Q: A tryptophan lies on a strand of the target, with a histidine and a phenylalanine nearby. The protein is GDP-mannose pyrophosphatase from a Gammaproteobacteria bacterium, and the design facing it is a 77-residue minibinder.

Target: MEPVTLPDGRTLELEVVRHPGGAAVVALNTHNEICLLRQYRHAGGGWLWELPAGKLEPGEPALTTAQRELEEEAGLHAAHWQALAQVLTTPGFCDEVIHLFLARQLHSVPARHQEHECIEVHWFPFNTALAMAQRGEILDAKTLLGLFYTASRGTGPTP

Starting binder: EDIYYERLEVEDDGNYYIVKVYFKVEDFKDYDLDKLYKKGIKKELKGKKIEKLGYSNPQLDESGKYVYFMVDMLKIN

Here is the predicted structure of the unmutated complex.
Amino acid sequence: MEPVTLPDGRTLELEVVRHPGGAAVVALNTHNEICLLRQYRHAGGGWLWELPAGKLEPGEPALTTAQRELEEEAGLHAAHWQALAQVLTTPGFCDEVIHLFLARQLHSVPARHQEHECIEVHWFPFNTALAMAQRGEILDAKTLLGLFYTASRGTGPTP
Amino acid sequence: EDIYYERLEVEDDGNYYIVKVYFKVEDFKDYDLDKLYKKGIKKELKGKKIEKLGYSNPQLDESGKYVYFMVDMLKIN
Repeated sequence: MEPVTLPDGRTLELEVVRHPGGAAVVALNTHNEICLLRQYRHAGGGWLWELPAGKLEPGEPALTTAQRELEEEAGLHAAHWQALAQVLTTPGFCDEVIHLFLARQLHSVPARHQEHECIEVHWFPFNTALAMAQRGEILDAKTLLGLFYTASRGTGPTP
Repeated sequence: EDIYYERLEVEDDGNYYIVKVYFKVEDFKDYDLDKLYKKGIKKELKGKKIEKLGYSNPQLDESGKYVYFMVDMLKIN
């Protein structure tokens, strides 16, 4: 519970969950294919398709988080980055902000052995991923928003 | 011209079949996903209505003896 002053000057007590925030990456290769991770999420009901993403570390800029998570989870570096959006996930009780980025000019990081923690790196033509989202086959909110924000820029879909 | 692979493993995952394609590391060469689909995967899923959606990167298995990748197939009703 914390005291809150409303715009009209009233004060009330609210429960607020504090969250460090996160970054998520729409990574597109030269074939206009998007990188999606296949991750097992018990709370999500099983295997889900998700963007590479992770929590901000203390003092870490969101772009740095995006770059770090893309490398750690997908084994990729990108030479070109654009901010897509910042979104509040559940502002009714949580201050989490997700920073969405578009990454292009990808190249593989020389990898030894990656963590095998139920994370698989997959590629889909961008329009295929949009169709999956439209069919309800992508349930993760940051992934849906990343797809839709990328599509709305008019630059993304493969012909 | 034929693509050589060691085996296929099919995972039935709700709306998807996830087809793992394994190659021995010493036999692994460049491959053509369309030919592999036509010659191996489509045959393995014969009689099922499917649509190819995506694929994984090739990677070593835990033993280090095999390279595998996955092909993501939508089940069509």

How do they meet?

A: Every structure and outcome here is a computed prediction, with no measurement behind it. The tryptophan is the target's W49, and binder D72 rests against it, H122 and F124. Binder Y55 and N57 pair their backbones with target W123 and V121. Around them, binder L53 and Y16 add packing, while E11 and D13 form salt bridges with target R38.

Q: The first mutant has S56->E and L74->F. On binder strands 3 and 4, S56 rests on target H122 and L74 grazes R135 and E137. Does it hold the target more tightly?

A: Seemingly not; its predicted grip loosens greatly. No reliable bound arrangement emerges, so the contacts cannot show which replacement is responsible. The starting design remains the current lead.

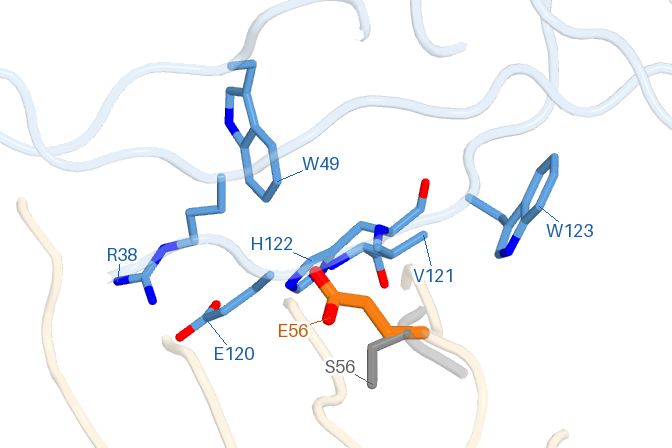
S56->E is laid onto the earlier pose, with the old side chain gray, the new one orange and target residues, including E120 and H122, blue. The close-ups each come from a single predicted structure, whose polar contacts are dashed; only those that persist from model to model count as bonds in the text.

Q: Binder Y31, in a loop, has no lasting target contact, while D72 on strand 4 lies against the target's ring cluster and hydrogen-bonds to H122. Do Y31->F and D72->I weaken the interaction?

A: No, the modelled interaction tightens, and this becomes the current lead. I72 gives up the hydrogen bond but still meets target W49, H122 and F124, while F31 stays clear. Binder N57 and L74 gain packing against target V121 and R135. A hydrophobic side chain probably suits the rings better than a carboxylate, which is costly to bury, though neither replacement is tested alone.

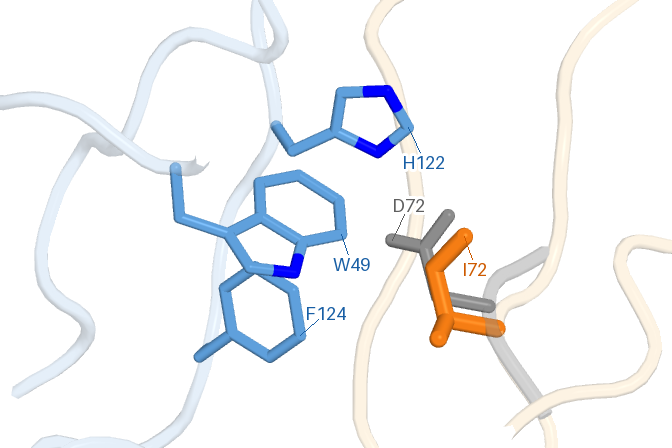
D72->I is shown with target W49, H122 and F124.

Q: On strand 4, binder M70 touches target E120 and H122, and I72 touches the rings. How do M70->F and I72->L affect recognition?

A: Predicted recognition suffers, so neither is kept. F70 has the same partners, but L72 loses H122. Binder Y16 also loses its packing against target W49, and L53 against M132. The altered shapes may together unsettle their neighbours.

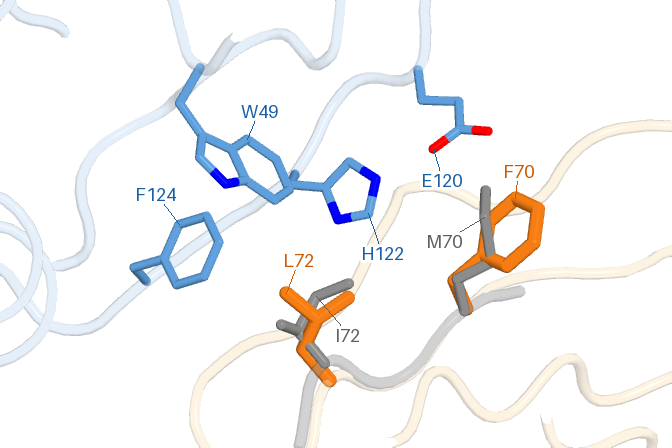
M70->F and I72->L appear beside target W49, E120, H122 and F124.

Q: Take M70->K alone, replacing that methionine beside target E120 and H122. Is this mutant worse at binding than the current lead?

A: No, it is predicted to be better, and it takes over. K70 leaves H122 but lies along E120 and forms a salt bridge with it. Lysine likely fits because it keeps a long, flexible chain and adds a complementary charge.

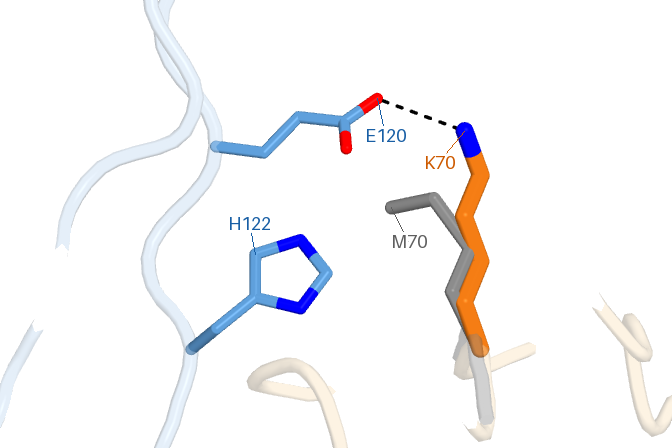
M70->K is shown with target E120 and H122.

Q: Binder D13, on strand 1, has a salt bridge to target R38. Does the D13->E mutant hold on more tightly?

A: Seemingly not; its computed grip stays similar, and the current lead stands. E13 keeps the bridge, suggesting that either acid can serve. Binder K70 now sits near the like charge of R38.

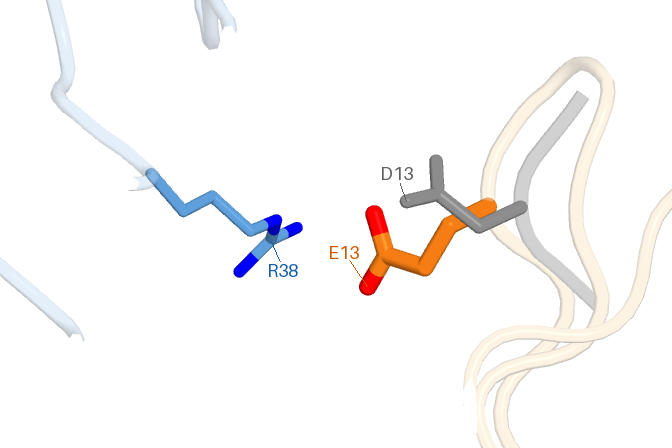
D13->E appears next to target R38.

Q: Binder Y16, on strand 2, packs against and hydrogen-bonds to target W49 and E137, and S56 touches H122. Do Y16->H and S56->K weaken the interaction?

A: Yes, they weaken the predicted interaction sharply and are dropped. H16 has no stable partner, although K56 keeps H122 and bridges to target E120. The binder shifts, bringing its residues 30 to 32 against target H31, while its D13 loses R38 and its L53 loses T128 and M132. Losing the tyrosine's contacts may permit that shift, or the new lysine may encourage it.

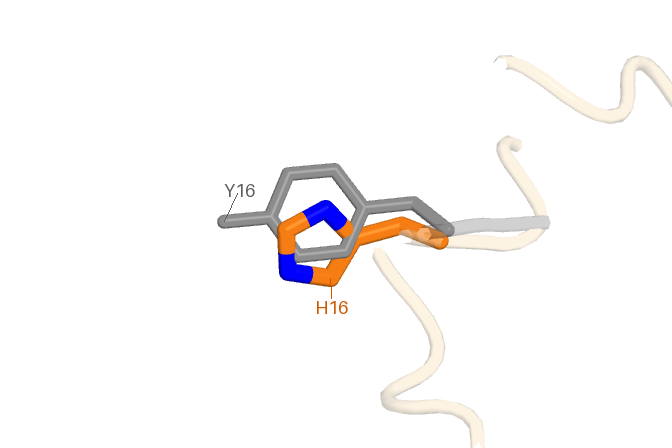
Y16->H is shown with the old binder laid onto the new pose and no target residue close enough to draw.

Q: What happens to recognition with E1->G, at a binder loop position without target contacts, plus D13->E at the bridge to target R38?

A: Modelled recognition looks essentially the same, and neither is retained. G1 stays free, E13 only brushes R38, and binder K70 again nears that arginine. This bridge may therefore contribute little.

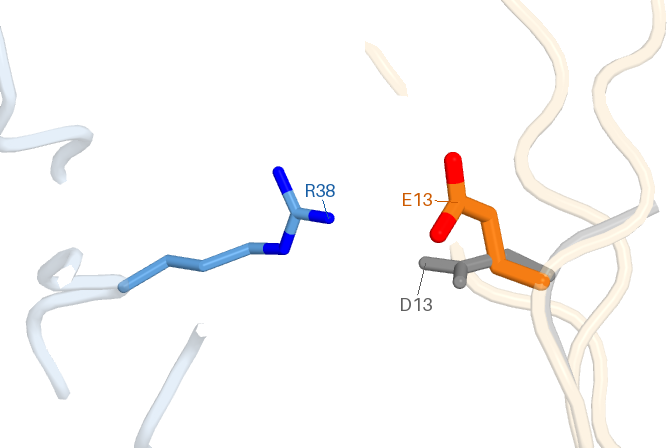
D13->E is drawn with target R38.

Q: Next come K39->D, K46->E, K70->P and I72->N. Binder K39 and K46 lie off the interface, K70 pairs with target E120, and I72 covers the rings. Is this mutant worse than the current lead?

A: Yes, it is predicted to be far worse, with no dependable placement, and is discarded. Proline can disrupt a strand, and asparagine puts a polar group back against the rings. Both are plausible causes, but the four replacements cannot be separated.

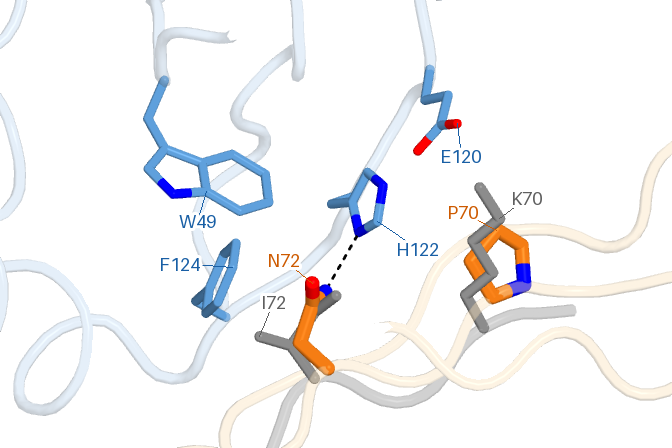
K70->P and I72->N appear with target W49, E120, H122 and F124.

Q: Consider D12->E, F31->Y, K49->N and I72->L in the binder. Of the old residues, only I72 steadily touches the target, at W49, H122 and F124. Is the hold tighter?

A: Seemingly not; the expected grip stays similar, so the current lead is unchanged. L72 again misses H122, binder Y16 loses its packing against W49, and the other new residues make no lasting contact. Leucine seems tolerable here, hinting that F70 contributed to the earlier decline.

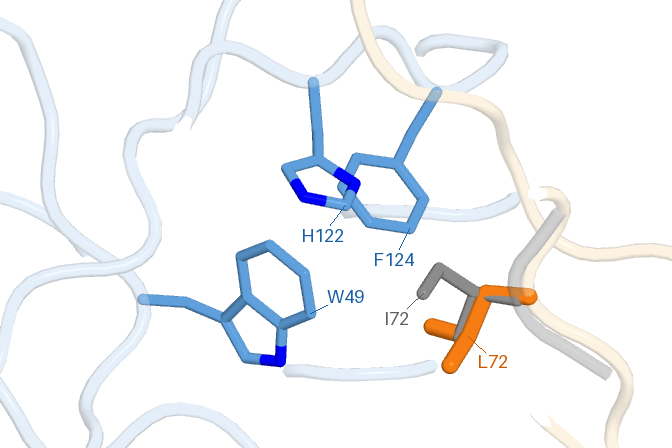
I72->L is shown against target W49, H122 and F124.

Q: Binder Y16 meets target W49 and E137, K70 meets E120, I72 meets the rings, and L74 skims R135 and E137. Do Y16->V, K70->Y, I72->M and L74->Q weaken the interaction?

A: Yes, severely in the prediction, and they are set aside. No trustworthy complex forms. Removing both the tyrosine's hydrogen bonds and the lysine's salt bridge probably costs too much, though no single replacement can be blamed.

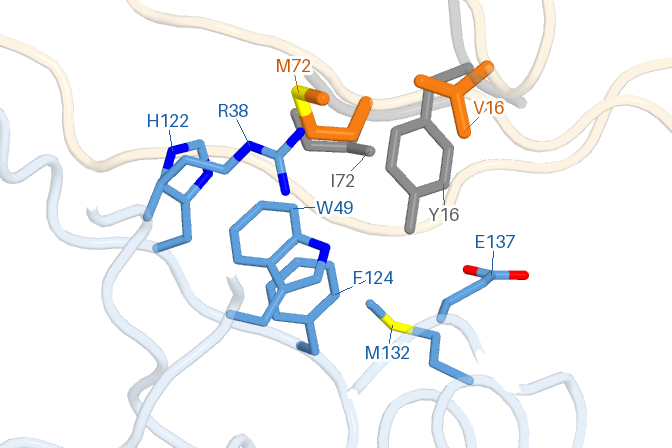
Y16->V and I72->M are laid onto the earlier pose near target W49, H122, F124 and E137.

Q: With binder I72 on the rings and L74 just reaching target R135 and E137, what do I72->V and L74->F do to recognition?

A: Computed recognition suffers, and the current lead stays. V72 reaches only W49, while F74 settles against E137. Binder Y16 and L53 lose their packing against target W49 and M132, respectively. Valine may be too short to span the rings, though the bulkier F74 could also interfere.

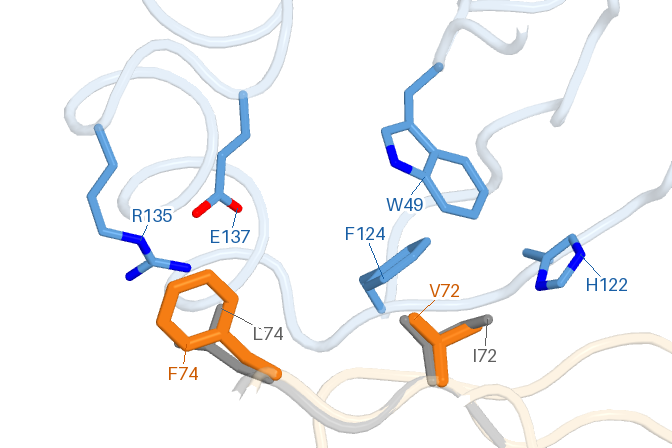
I72->V and L74->F appear with target W49, H122, F124, R135 and E137.

Q: On binder strand 3, L53 contacts target F124, T128 and M132, G54 grazes W123 and F124, and Y55 packs and hydrogen-bonds with E33 and W123. Is a mutant with L53->K, G54->I and Y55->D worse at binding?

A: Yes, predicted binding is far worse, and it is not kept. With no convincing pose, the reason is only an inference: charges replace side chains that pack well, and isoleucine may crowd the space left by glycine.

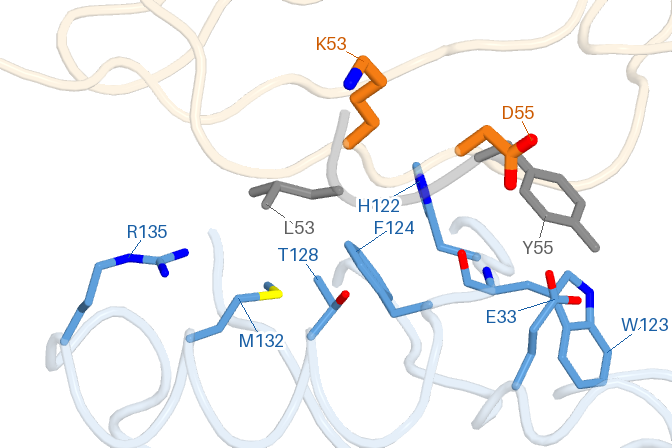
L53->K and Y55->D are laid onto the earlier pose beside target E33, W123, F124, T128 and M132.

Q: Now take Y16->K, L53->S, S56->Q and N57->M. Binder Y16 touches target W49 and E137, L53 the patch around F124, S56 H122, and N57 both V121 and W123. Does this mutant hold more tightly?

A: Seemingly not; its modelled grip is far looser, with no settled placement, and it is dropped. The combined loss of aromatic packing, hydrophobic cover and side-chain hydrogen bonds is a likely cause.

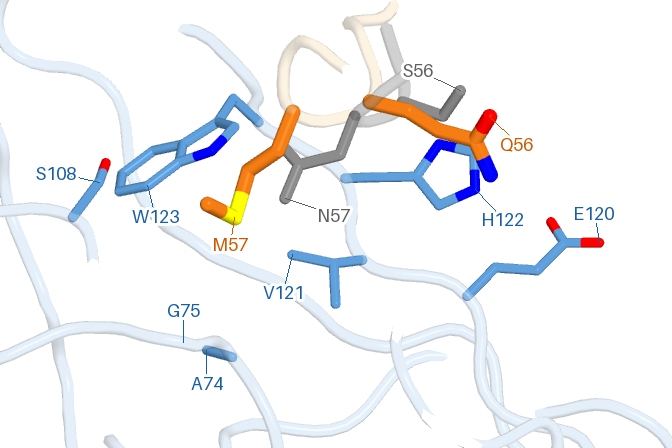
S56->Q and N57->M are shown with target residues including E120, V121, H122 and W123.

Q: Binder D13 bridges to target R38, while K38 and K39 on the binder's helix and M73 on strand 4 have no steady target partners. Do D13->E, K38->E, K39->E and M73->I weaken the interaction?

A: No, the predicted interaction tightens, and all four enter the current lead. E13 keeps the bridge, binder K70 approaches target R38, and the other three remain off the interface. D13->E alone makes little difference, and the contacts do not explain the gain.

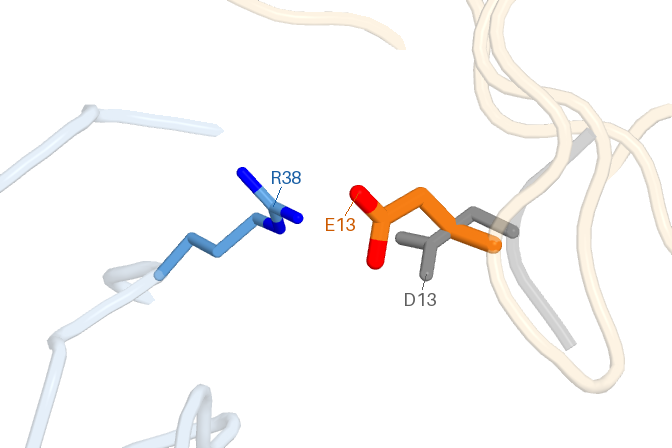
D13->E is shown beside target R38.

Q: Binder V25 sits in a loop without lasting target contact. How does V25->A affect recognition?

A: Predicted recognition looks essentially the same, and valine stays. A25 makes no contact either, which probably accounts for that.

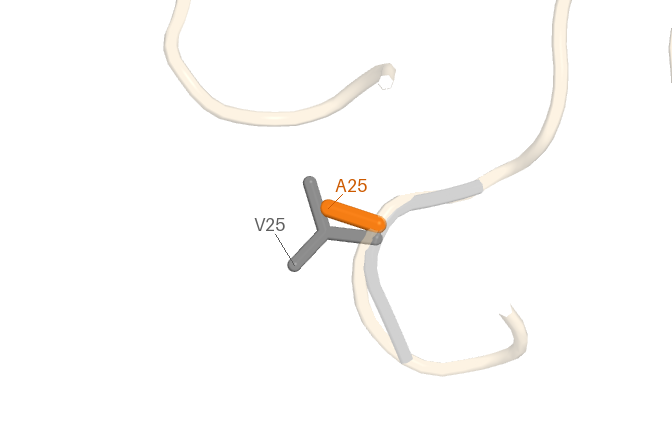
V25->A is shown with no target residue near enough to draw.

Q: Binder L33 and E39 in the helix, and Q59 in a loop, also lack steady target contacts. Is a mutant with L33->V, E39->Q and Q59->N worse than the current lead?

A: No, it is computed to be better, and all three are carried forward. None of the new residues steadily touches the target, so the contacts leave this unexplained.

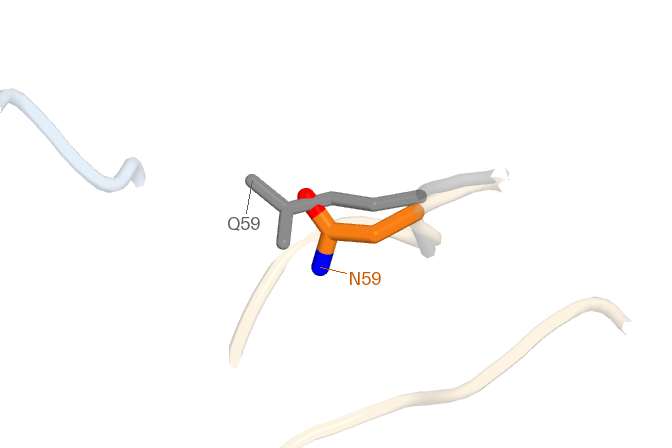
Q59->N appears with no target residue within drawing range.

Q: Which design is best overall?

A: That last mutant, which has a confidently modelled interface and is predicted to bind far better than the start. Relative to the start, it carries D13->E, Y31->F, L33->V, K38->E, K39->Q, Q59->N, M70->K, D72->I and M73->I.

Final binder: EDIYYERLEVEDEGNYYIVKVYFKVEDFKDFDVDKLYEQGIKKELKGKKIEKLGYSNPNLDESGKYVYFKVIILKIN

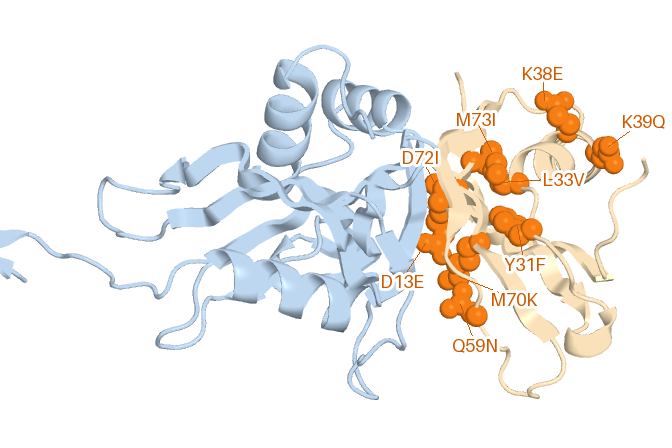
The whole final complex shows the target in pale blue and the binder in pale orange, with side chains that differ from the start as orange spheres.

Q: What does this target want from a binder?

A: The predictions favor a hydrophobic residue at binder position 72 spanning target W49, H122 and F124, with isoleucine covering them most fully. They favor lysine at 70 opposite target E120, the only gain traced to a single replacement. Either acid at 13 can meet target R38.

They also favor keeping binder Y16 against target W49 and E137, L53 against F124, T128 and M132, and Y55, a small S56 and N57 along the target's V121 to W123 strand, although these positions change only in groups. By the same grouped evidence, the things to avoid are polar or charged residues at 53 and 72, charges at 55 and 56, proline at 70 and phenylalanine at 74.